# Side-chain replacements in a minibinder for a MarR family regulator

The target is a MarR family DNA-binding transcriptional regulator from Lactonifactor.

Target sequence: MEEQDTLDNNLQRMLLRISHLYFTKIYQQMDGIGIHPGQIPIIKLLGYKGELSQKEISQSLHIKPPTVAVSIKRLEKSGLIERKPDARDQRVTRVSLTEKGYHIYRTAMKQIQNNEKILFQGFTESEKCLFARFFKQIEENLERLPVDDTIKTDFMCGKE

Starting minibinder: RKKLDPDELEENIAFFLDLFADLLGVSEEISRRRYRRIKALFAASMYPFFKEEFGVSKEEFLSTLFQ

The predicted pose of the binder on its target:
């Protein structure tokens, strides 16, 4: 059964276009702050959690340890983080934001917060509530999409 | 010039996936199954962006995202 080019199909395309434009703008904004956008998740995580080991960063962000190590060295050279030995195990390196790093963190978070205000300009409070209900319904519908957990092996190349 | 090495690709994927999840209102404490479904939606939505902006192949993108 073939589905026509419908309002539902047009809405899905609009969601994808909005997502693409949003991500393009955010990437450009983070690049303009003077930090490589790919390093923002580490800055954000440390700003939220305070102090973490490199292993904890890797686990939290699902980034391989060698990649985290490269990012940490770059951030340290930029003066955005500092490293110190763990008080209990000197072989473990603890990472935290410097004063300059917290400034970058706050700037990035403020920019994202300001974007949210701009994104929803022109909506009443009722319309924003309805929009939130639309997203919640879409999320619930996505949870119901058929996924065969017993798909023959190749999709489950080991883990996750 | 747009080519990312594997570390940069992984970092950028983490960056955009985090933003994608925030947009959907997904909490940081979600099940592994639900997180995998969000990755699948992200892949469908964002591979064209990564191809256009970074020149990555679909194979590179998917293998990094689902590793």
């Amino acid at each position: 059964m073939e589905e026509q080019d419908t309002l539902d199909n047009n809405l899905q395309r609009m969601l994808l276009r909005i997502s693409h434009l949003y991500f393009t703008k955010i990437y450009q904004q983070m690049d303009g702050i003077g930090i490589h956008p790919g390093q923002i998740p580490i800055i954000k995580l440390l700003g939220y959690k305070g102090e973490l080991s490199q292993k904890e960063i890797s686990q939290s962000l699902h980034i391989k340890p060698p990649t985290v190590a490269v990012s940490i060295k770059r951030l340290e050279k930029s003066g955005l983080i500092e490293r110190k030995p763990d008080a209990r195990d000197q072989r473990v390196t603890r990472v935290s934001l410097t004063e300059k790093g917290y400034h970058i963190y706050r700037t990035a978070m403020k920019q994202i917060q300001n974007n949210e205000k701009i994104l929803f300009q022109g909506f009443t409070e009722s319309e924003k509530c309805l929009f939130a209900r639309f997203f919640k319904q879409i999320e619930e519908n996505l949870e119901r999409l058929p996924v065969d957990d017993t798909i023959k092996t190749d999709f489950m190349c080991g883990k996750e | 010039r747009k080519k990312l090495d594997p570390d940069e690709l992984e970092e950028n994927i983490a960056f955009f996936l985090d933003l994608f999840a925030d947009l959907l209102g997904v909490s940081e404490e979600i099940s592994r199954r639900r997180y995998r479904r969000i990755k699948a939606l992200f892949a469908a939505s964002m591979y064209p962006f990564f191809k256009e902006e970074f020149g990555v192949s679909k194979e590179e993108f998917l293998s990094t995202l689902f590793q």

All structures and outcomes described here are computed predictions, not experimental measurements.

## Step 1: Y35->F

The binder is changed by Y35->F, and predicted binding improves. In binder helix 2, both rings rest against target H62, while binder E28 gains contact with target Y48. Since only a hydroxyl is removed, a less polar ring may suit this site. The F35 design becomes the template, the best design so far and the basis for the next replacement.

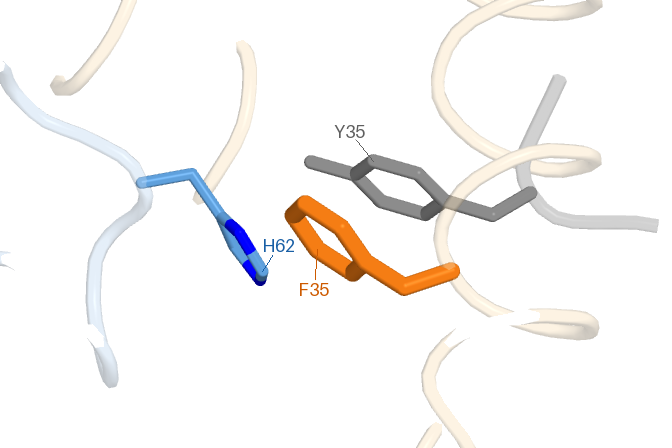
Y35->F beside target H62, with the old side chain gray, the new one orange and target residues blue. The close-ups each come from a single predicted structure, whose polar contacts are dashed; the description keeps to bonds found in a majority of the models.

## Step 2: E53->R

Modelling of E53->R indicates impaired binding. In helix 2, the glutamate lies against target H20 and hydrogen-bonds to it, whereas the arginine lies against target Y27. Arginine cannot stand in as a hydrogen-bond acceptor, which may explain the decline. The template keeps E53.

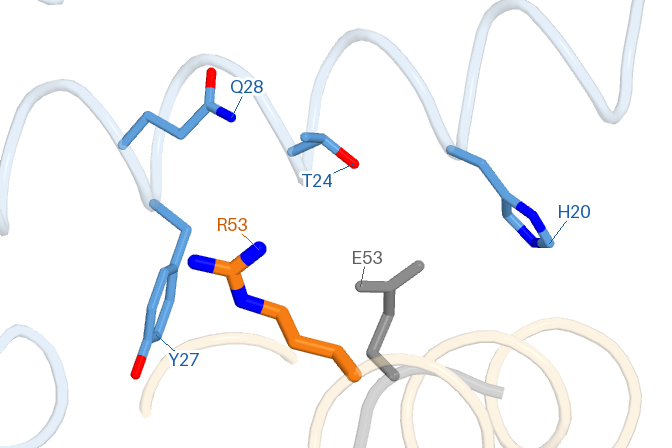
E53->R with target H20, T24, Y27 and Q28.

## Step 3: R32->E

With R32->E, binding is predicted to get worse. Neither side chain at this helix 2 position holds a stable contact with the target. Binder L62 gains target F155 and binder E28 loses target Y48, but these changes offer no clear explanation. The template is unchanged.

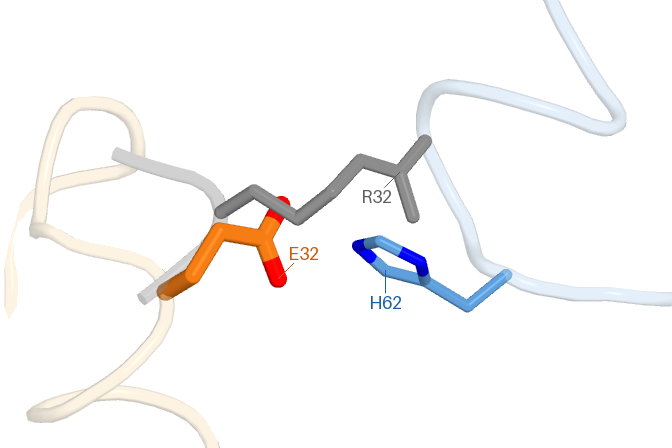
R32->E with target H62.

## Step 4: M46->V

For M46->V, the prediction is weaker binding than the template's. Both helix 2 side chains touch target F23, and binder F20 now does too, but binder N12, E28 and F35 lose their packing against target Y27, Y48 and H62, respectively. Valine, shorter and less suited to helices, may disturb how the binder sits. M46 stays.

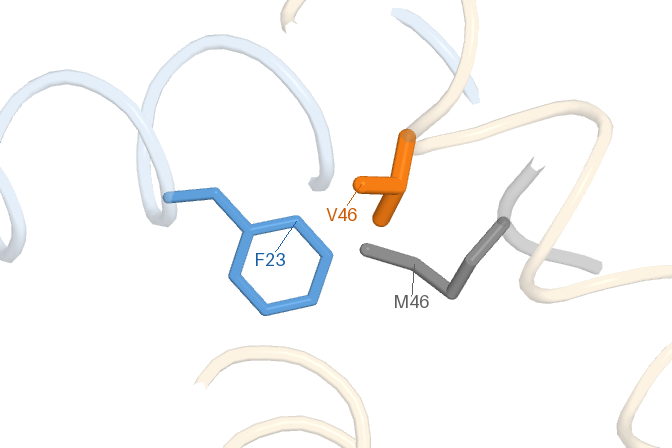
M46->V with target F23.

## Step 5: A44->P/P48->E

Upon A44->P/P48->E, the complex is predicted to form more readily. In helix 2, P44 keeps alanine's contact with target F155 and adds target L16, plausibly because its ring offers more nonpolar surface. E48 grazes target H20, whereas P48 has no stable partner.

The binder also shifts: its D5 forms a salt bridge with target R74, its D7 meets target V70, and its N12 trades target Y27 for a hydrogen bond to the backbone of target G38. Moving the proline may reshape the helix, though neither replacement can be credited alone. Both enter the template.

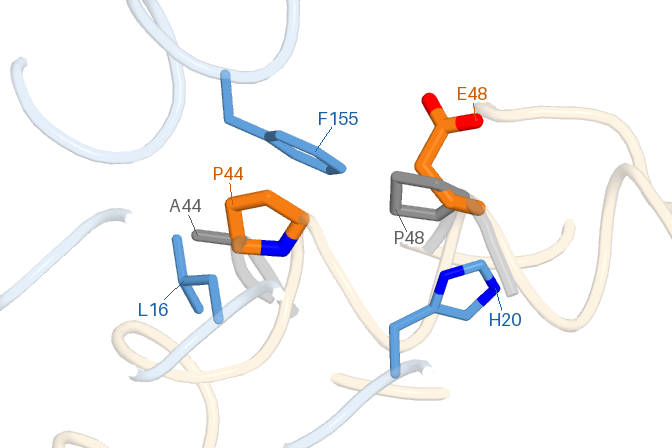
A44->P/P48->E with target L16, H20 and F155, the old binder superposed on the new pose.

## Step 6: F35->E/I38->L

The binder is changed by F35->E/I38->L, and the predicted consequence is impaired binding. In helix 2, position 35 still contacts target H62, and position 38 still only brushes target L142. Glutamate may cover the histidine ring less well than phenylalanine does, but this step does not separate the two replacements. Neither is kept.

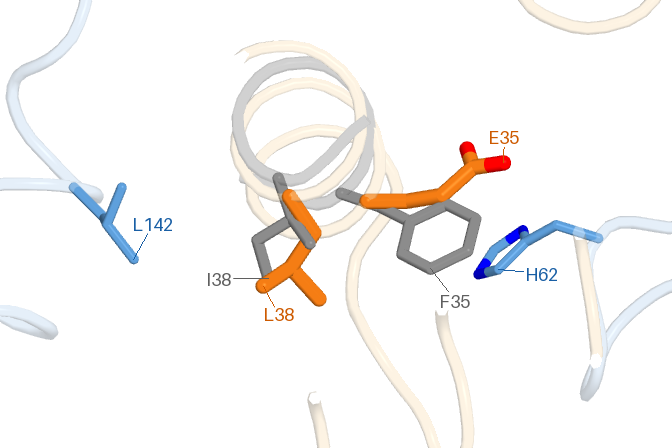
F35->E/I38->L with target H62 and L142.

## Step 7: F15->E/F20->V

Modelling of F15->E/F20->V indicates severely impaired binding. In the template's helix 1, F15 sits among target F23, I26, M30, P37, I40 and P41, and F20 covers target S19, Y22 and F23. The variant cannot be placed reliably, so its contacts are unknown. Putting a charge into a hydrophobic pocket while shrinking a nearby side chain probably undermines the interface core. Both phenylalanines stay.

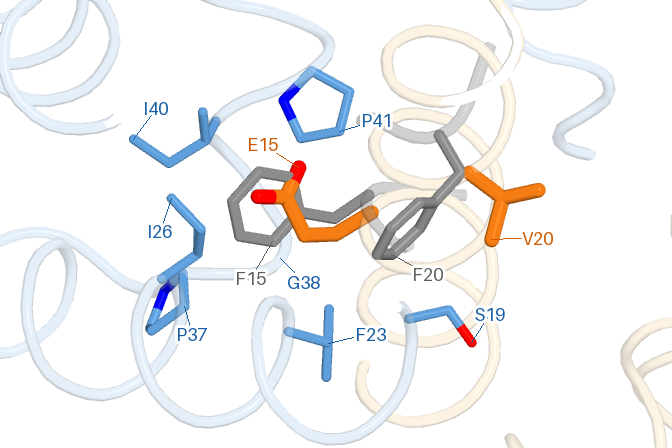
F15->E/F20->V with target S19, F23, I26, P37, G38, I40 and P41.

## Step 8: E10->V

With E10->V, predicted binding gets much worse. From helix 1, E10 lies against target I63 and T67, hydrogen-bonds to target T67 and the backbone of target K64, and pairs with that lysine's charge. Valine keeps only the packing against T67. Loss of this polar network is the likely cause, and the template retains E10.

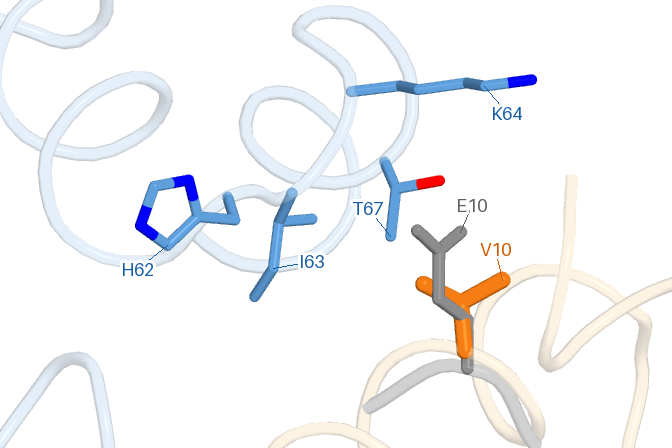
E10->V with target H62, I63, K64 and T67.

## Step 9: R32->E

For R32->E, the prediction is now stronger binding than the template's. R32 has no lasting target contact, whereas E32 hydrogen-bonds to H62 in a target loop. The same replacement makes no such bond in step 3, so the shift accompanying A44->P/P48->E may have brought the histidine within reach. E32 is carried forward.

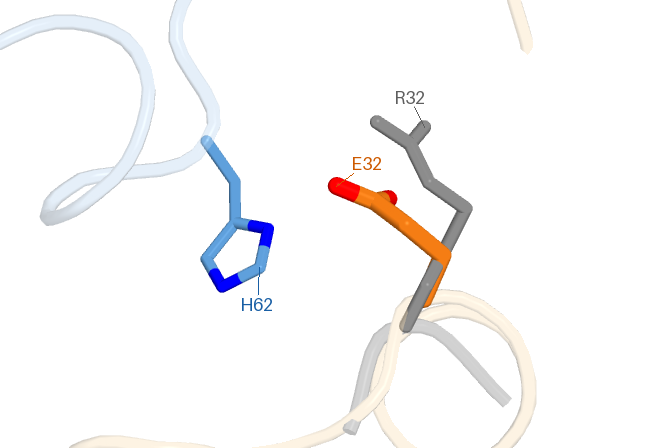
R32->E with target H62.

## Step 10: E8->D

Upon E8->D, the complex is expected to form far less readily. In helix 1, E8 only skims target R74, while D8 forms a salt bridge to it, as does binder E11. However, binder D7 loses its hydrogen bond to target T67 and its packing against target T67 and V70. The shorter acid may draw the helix toward R74 at D7's expense. E8 stays.

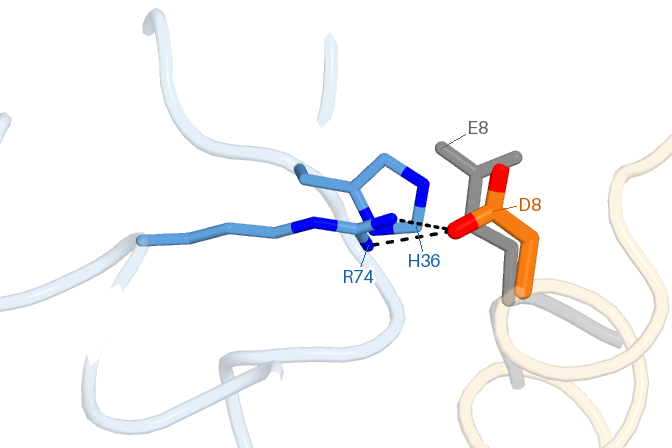
E8->D with target H36 and R74.

## Step 11: A40->L/S45->A

The binder is changed by A40->L/S45->A, and a large loss of predicted binding follows. In helix 2, L40 reaches target K152, where A40 has no stable contact. S45 lies against target L16 and H20 and hydrogen-bonds to target S19, all of which A45 exchanges for target F23. Binder F15, F16 and F20 also lose some packing, so the serine may help position this face. Neither replacement is kept.

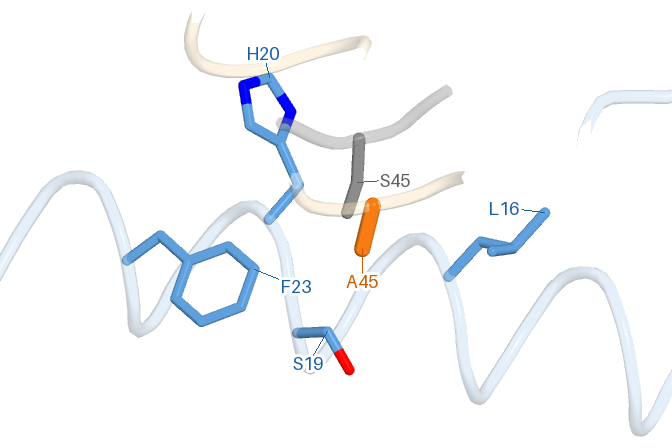
S45->A with target L16, S19, H20 and F23.

## Step 12: A14->V/A40->L

Modelling of A14->V/A40->L indicates impaired binding. In helix 1, V14 keeps alanine's contact with target I63 and adds target P41, while binder L40 reaches target V147 and K152. Binder F15, F16 and A43 lose target F23, S19 and F155, respectively, suggesting that the added bulk displaces more useful packing. The template is unchanged.

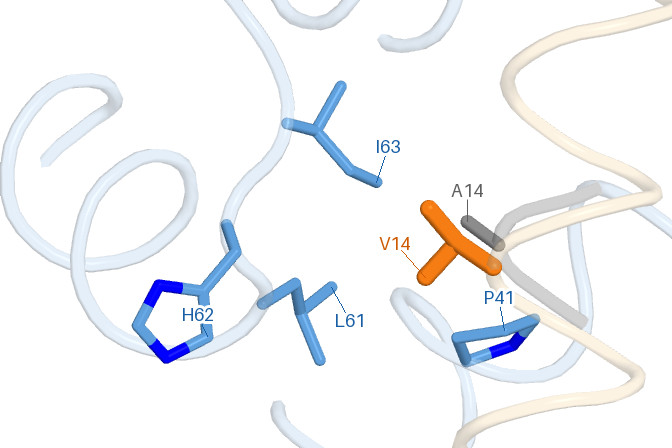
A14->V with target P41, L61, H62 and I63.

## Step 13: A14->V/D18->Q

With A14->V/D18->Q, binding is expected to get worse. V14 again touches target P41 and I63. One turn along helix 1, neutral Q18 gives up aspartate's salt bridge with target K44 and also settles against P41. Crowding there or the lost charge pair could be responsible. The pair is not adopted.

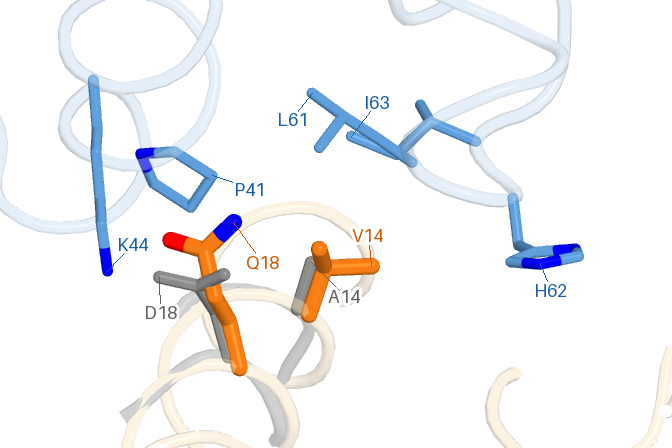
A14->V/D18->Q with target P41, K44, L61, H62 and I63.

## Step 14: A14->V/S45->A

For A14->V/S45->A, computed binding is much weaker than the template's. Binder V14 adds target P41, and binder A45 touches target L16 and F23 but cannot hydrogen-bond to target S19. Binder F15 and F16 again lose target F23 and S19. On this template, both pairs containing S45->A fare worse than A14->V/A40->L, which points to the missing hydroxyl without isolating it. A14 and S45 stay.

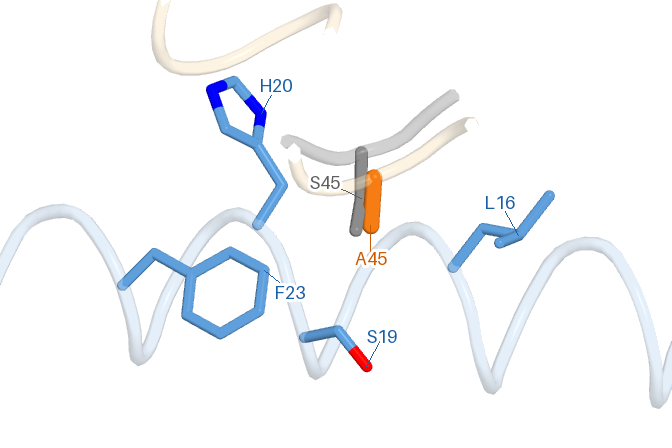
S45->A with target L16, S19, H20 and F23.

## Step 15: D18->Q/I38->L

Upon D18->Q/I38->L, the modelled complex forms more readily. Binder Q18 loses the salt bridge with target K44 and lightly contacts target S60, L61 and H62. Binder L38, like the isoleucine, rests against target L142. Target H62 gains a hydrogen bond from the backbone of binder I30 and packing from binder E32, and this closer fit may outweigh the lost charge pair.

Both replacements enter the template. Their setbacks in steps 6 and 13 may therefore reflect the accompanying replacements or, in step 6, the earlier template.

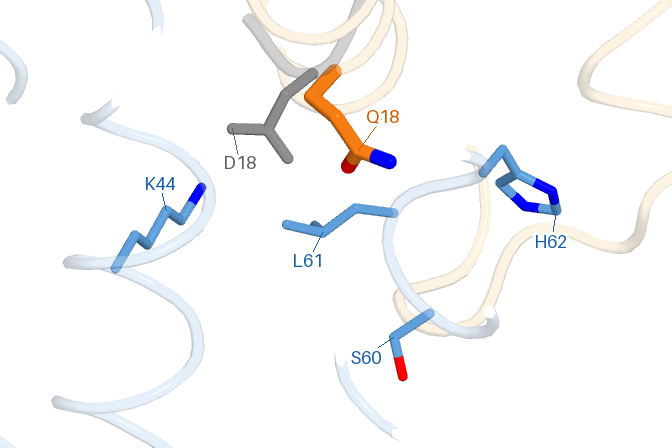
D18->Q with target K44, S60, L61 and H62.

## Step 16: L17->I/S45->A

The binder is changed by L17->I/S45->A, with essentially no net effect on predicted binding. Position 17 in helix 1 has no stable target contact with either side chain. Binder A45 keeps target L16 but loses target H20 and the hydrogen bond to target S19. A new salt bridge from binder R37 to target E143 may compensate, and binder F15 and F16 keep their packing this time. The serine's value thus appears to depend on context. The template is unchanged.

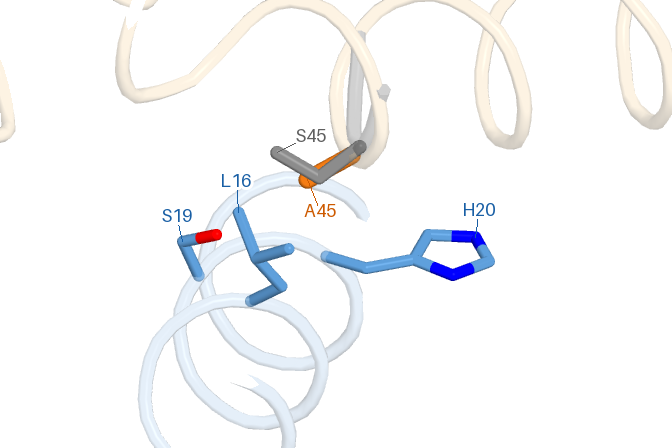
S45->A with target L16, S19 and H20.

## Final design: D18->Q/R32->E/Y35->F/I38->L/A44->P/P48->E

The best design is the template from step 15. Its interface is modelled with confidence, and its predicted binding is far better than the starting binder's.

Final sequence: RKKLDPDELEENIAFFLQLFADLLGVSEEISERRFRRLKALFAPSMYEFFKEEFGVSKEEFLSTLFQ

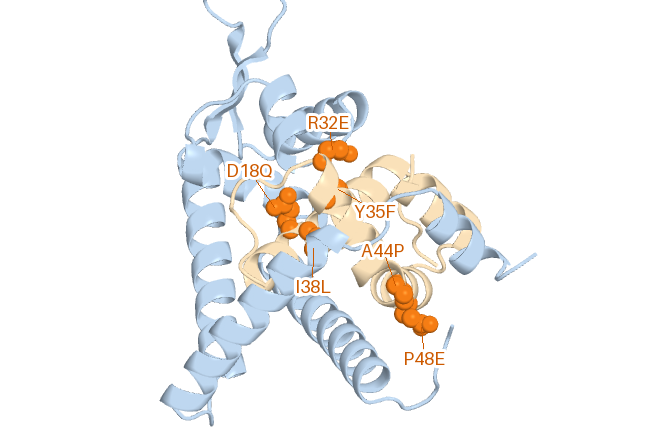
The final complex, with the target pale blue, the binder pale orange and side chains that differ from the start as orange spheres.

The predictions favor large hydrophobic side chains on binder helix 1, with F15 in the pocket around target I26 and I40, and F20 against target Y22 and F23. Beside this core, they favor glutamate at binder position 10, for target K64 and T67, and glutamate over aspartate at position 8.

On binder helix 2, they favor phenylalanine at 35 and, in the shifted pose, glutamate at 32, both facing target H62. P44, against target L16 and F155, is favored together with E48, as is L38, against target L142, together with Q18. Serine is the safer choice at binder position 45, opposite target S19, although alanine is tolerated in one setting.

The predictions disfavor replacing the core phenylalanines with charged or small residues, valine at binder positions 10 or 46, arginine at 53, and the tested pairs that enlarge A14 or A40. An added contact or salt bridge is no assurance of better predicted binding, particularly when established contacts nearby are lost.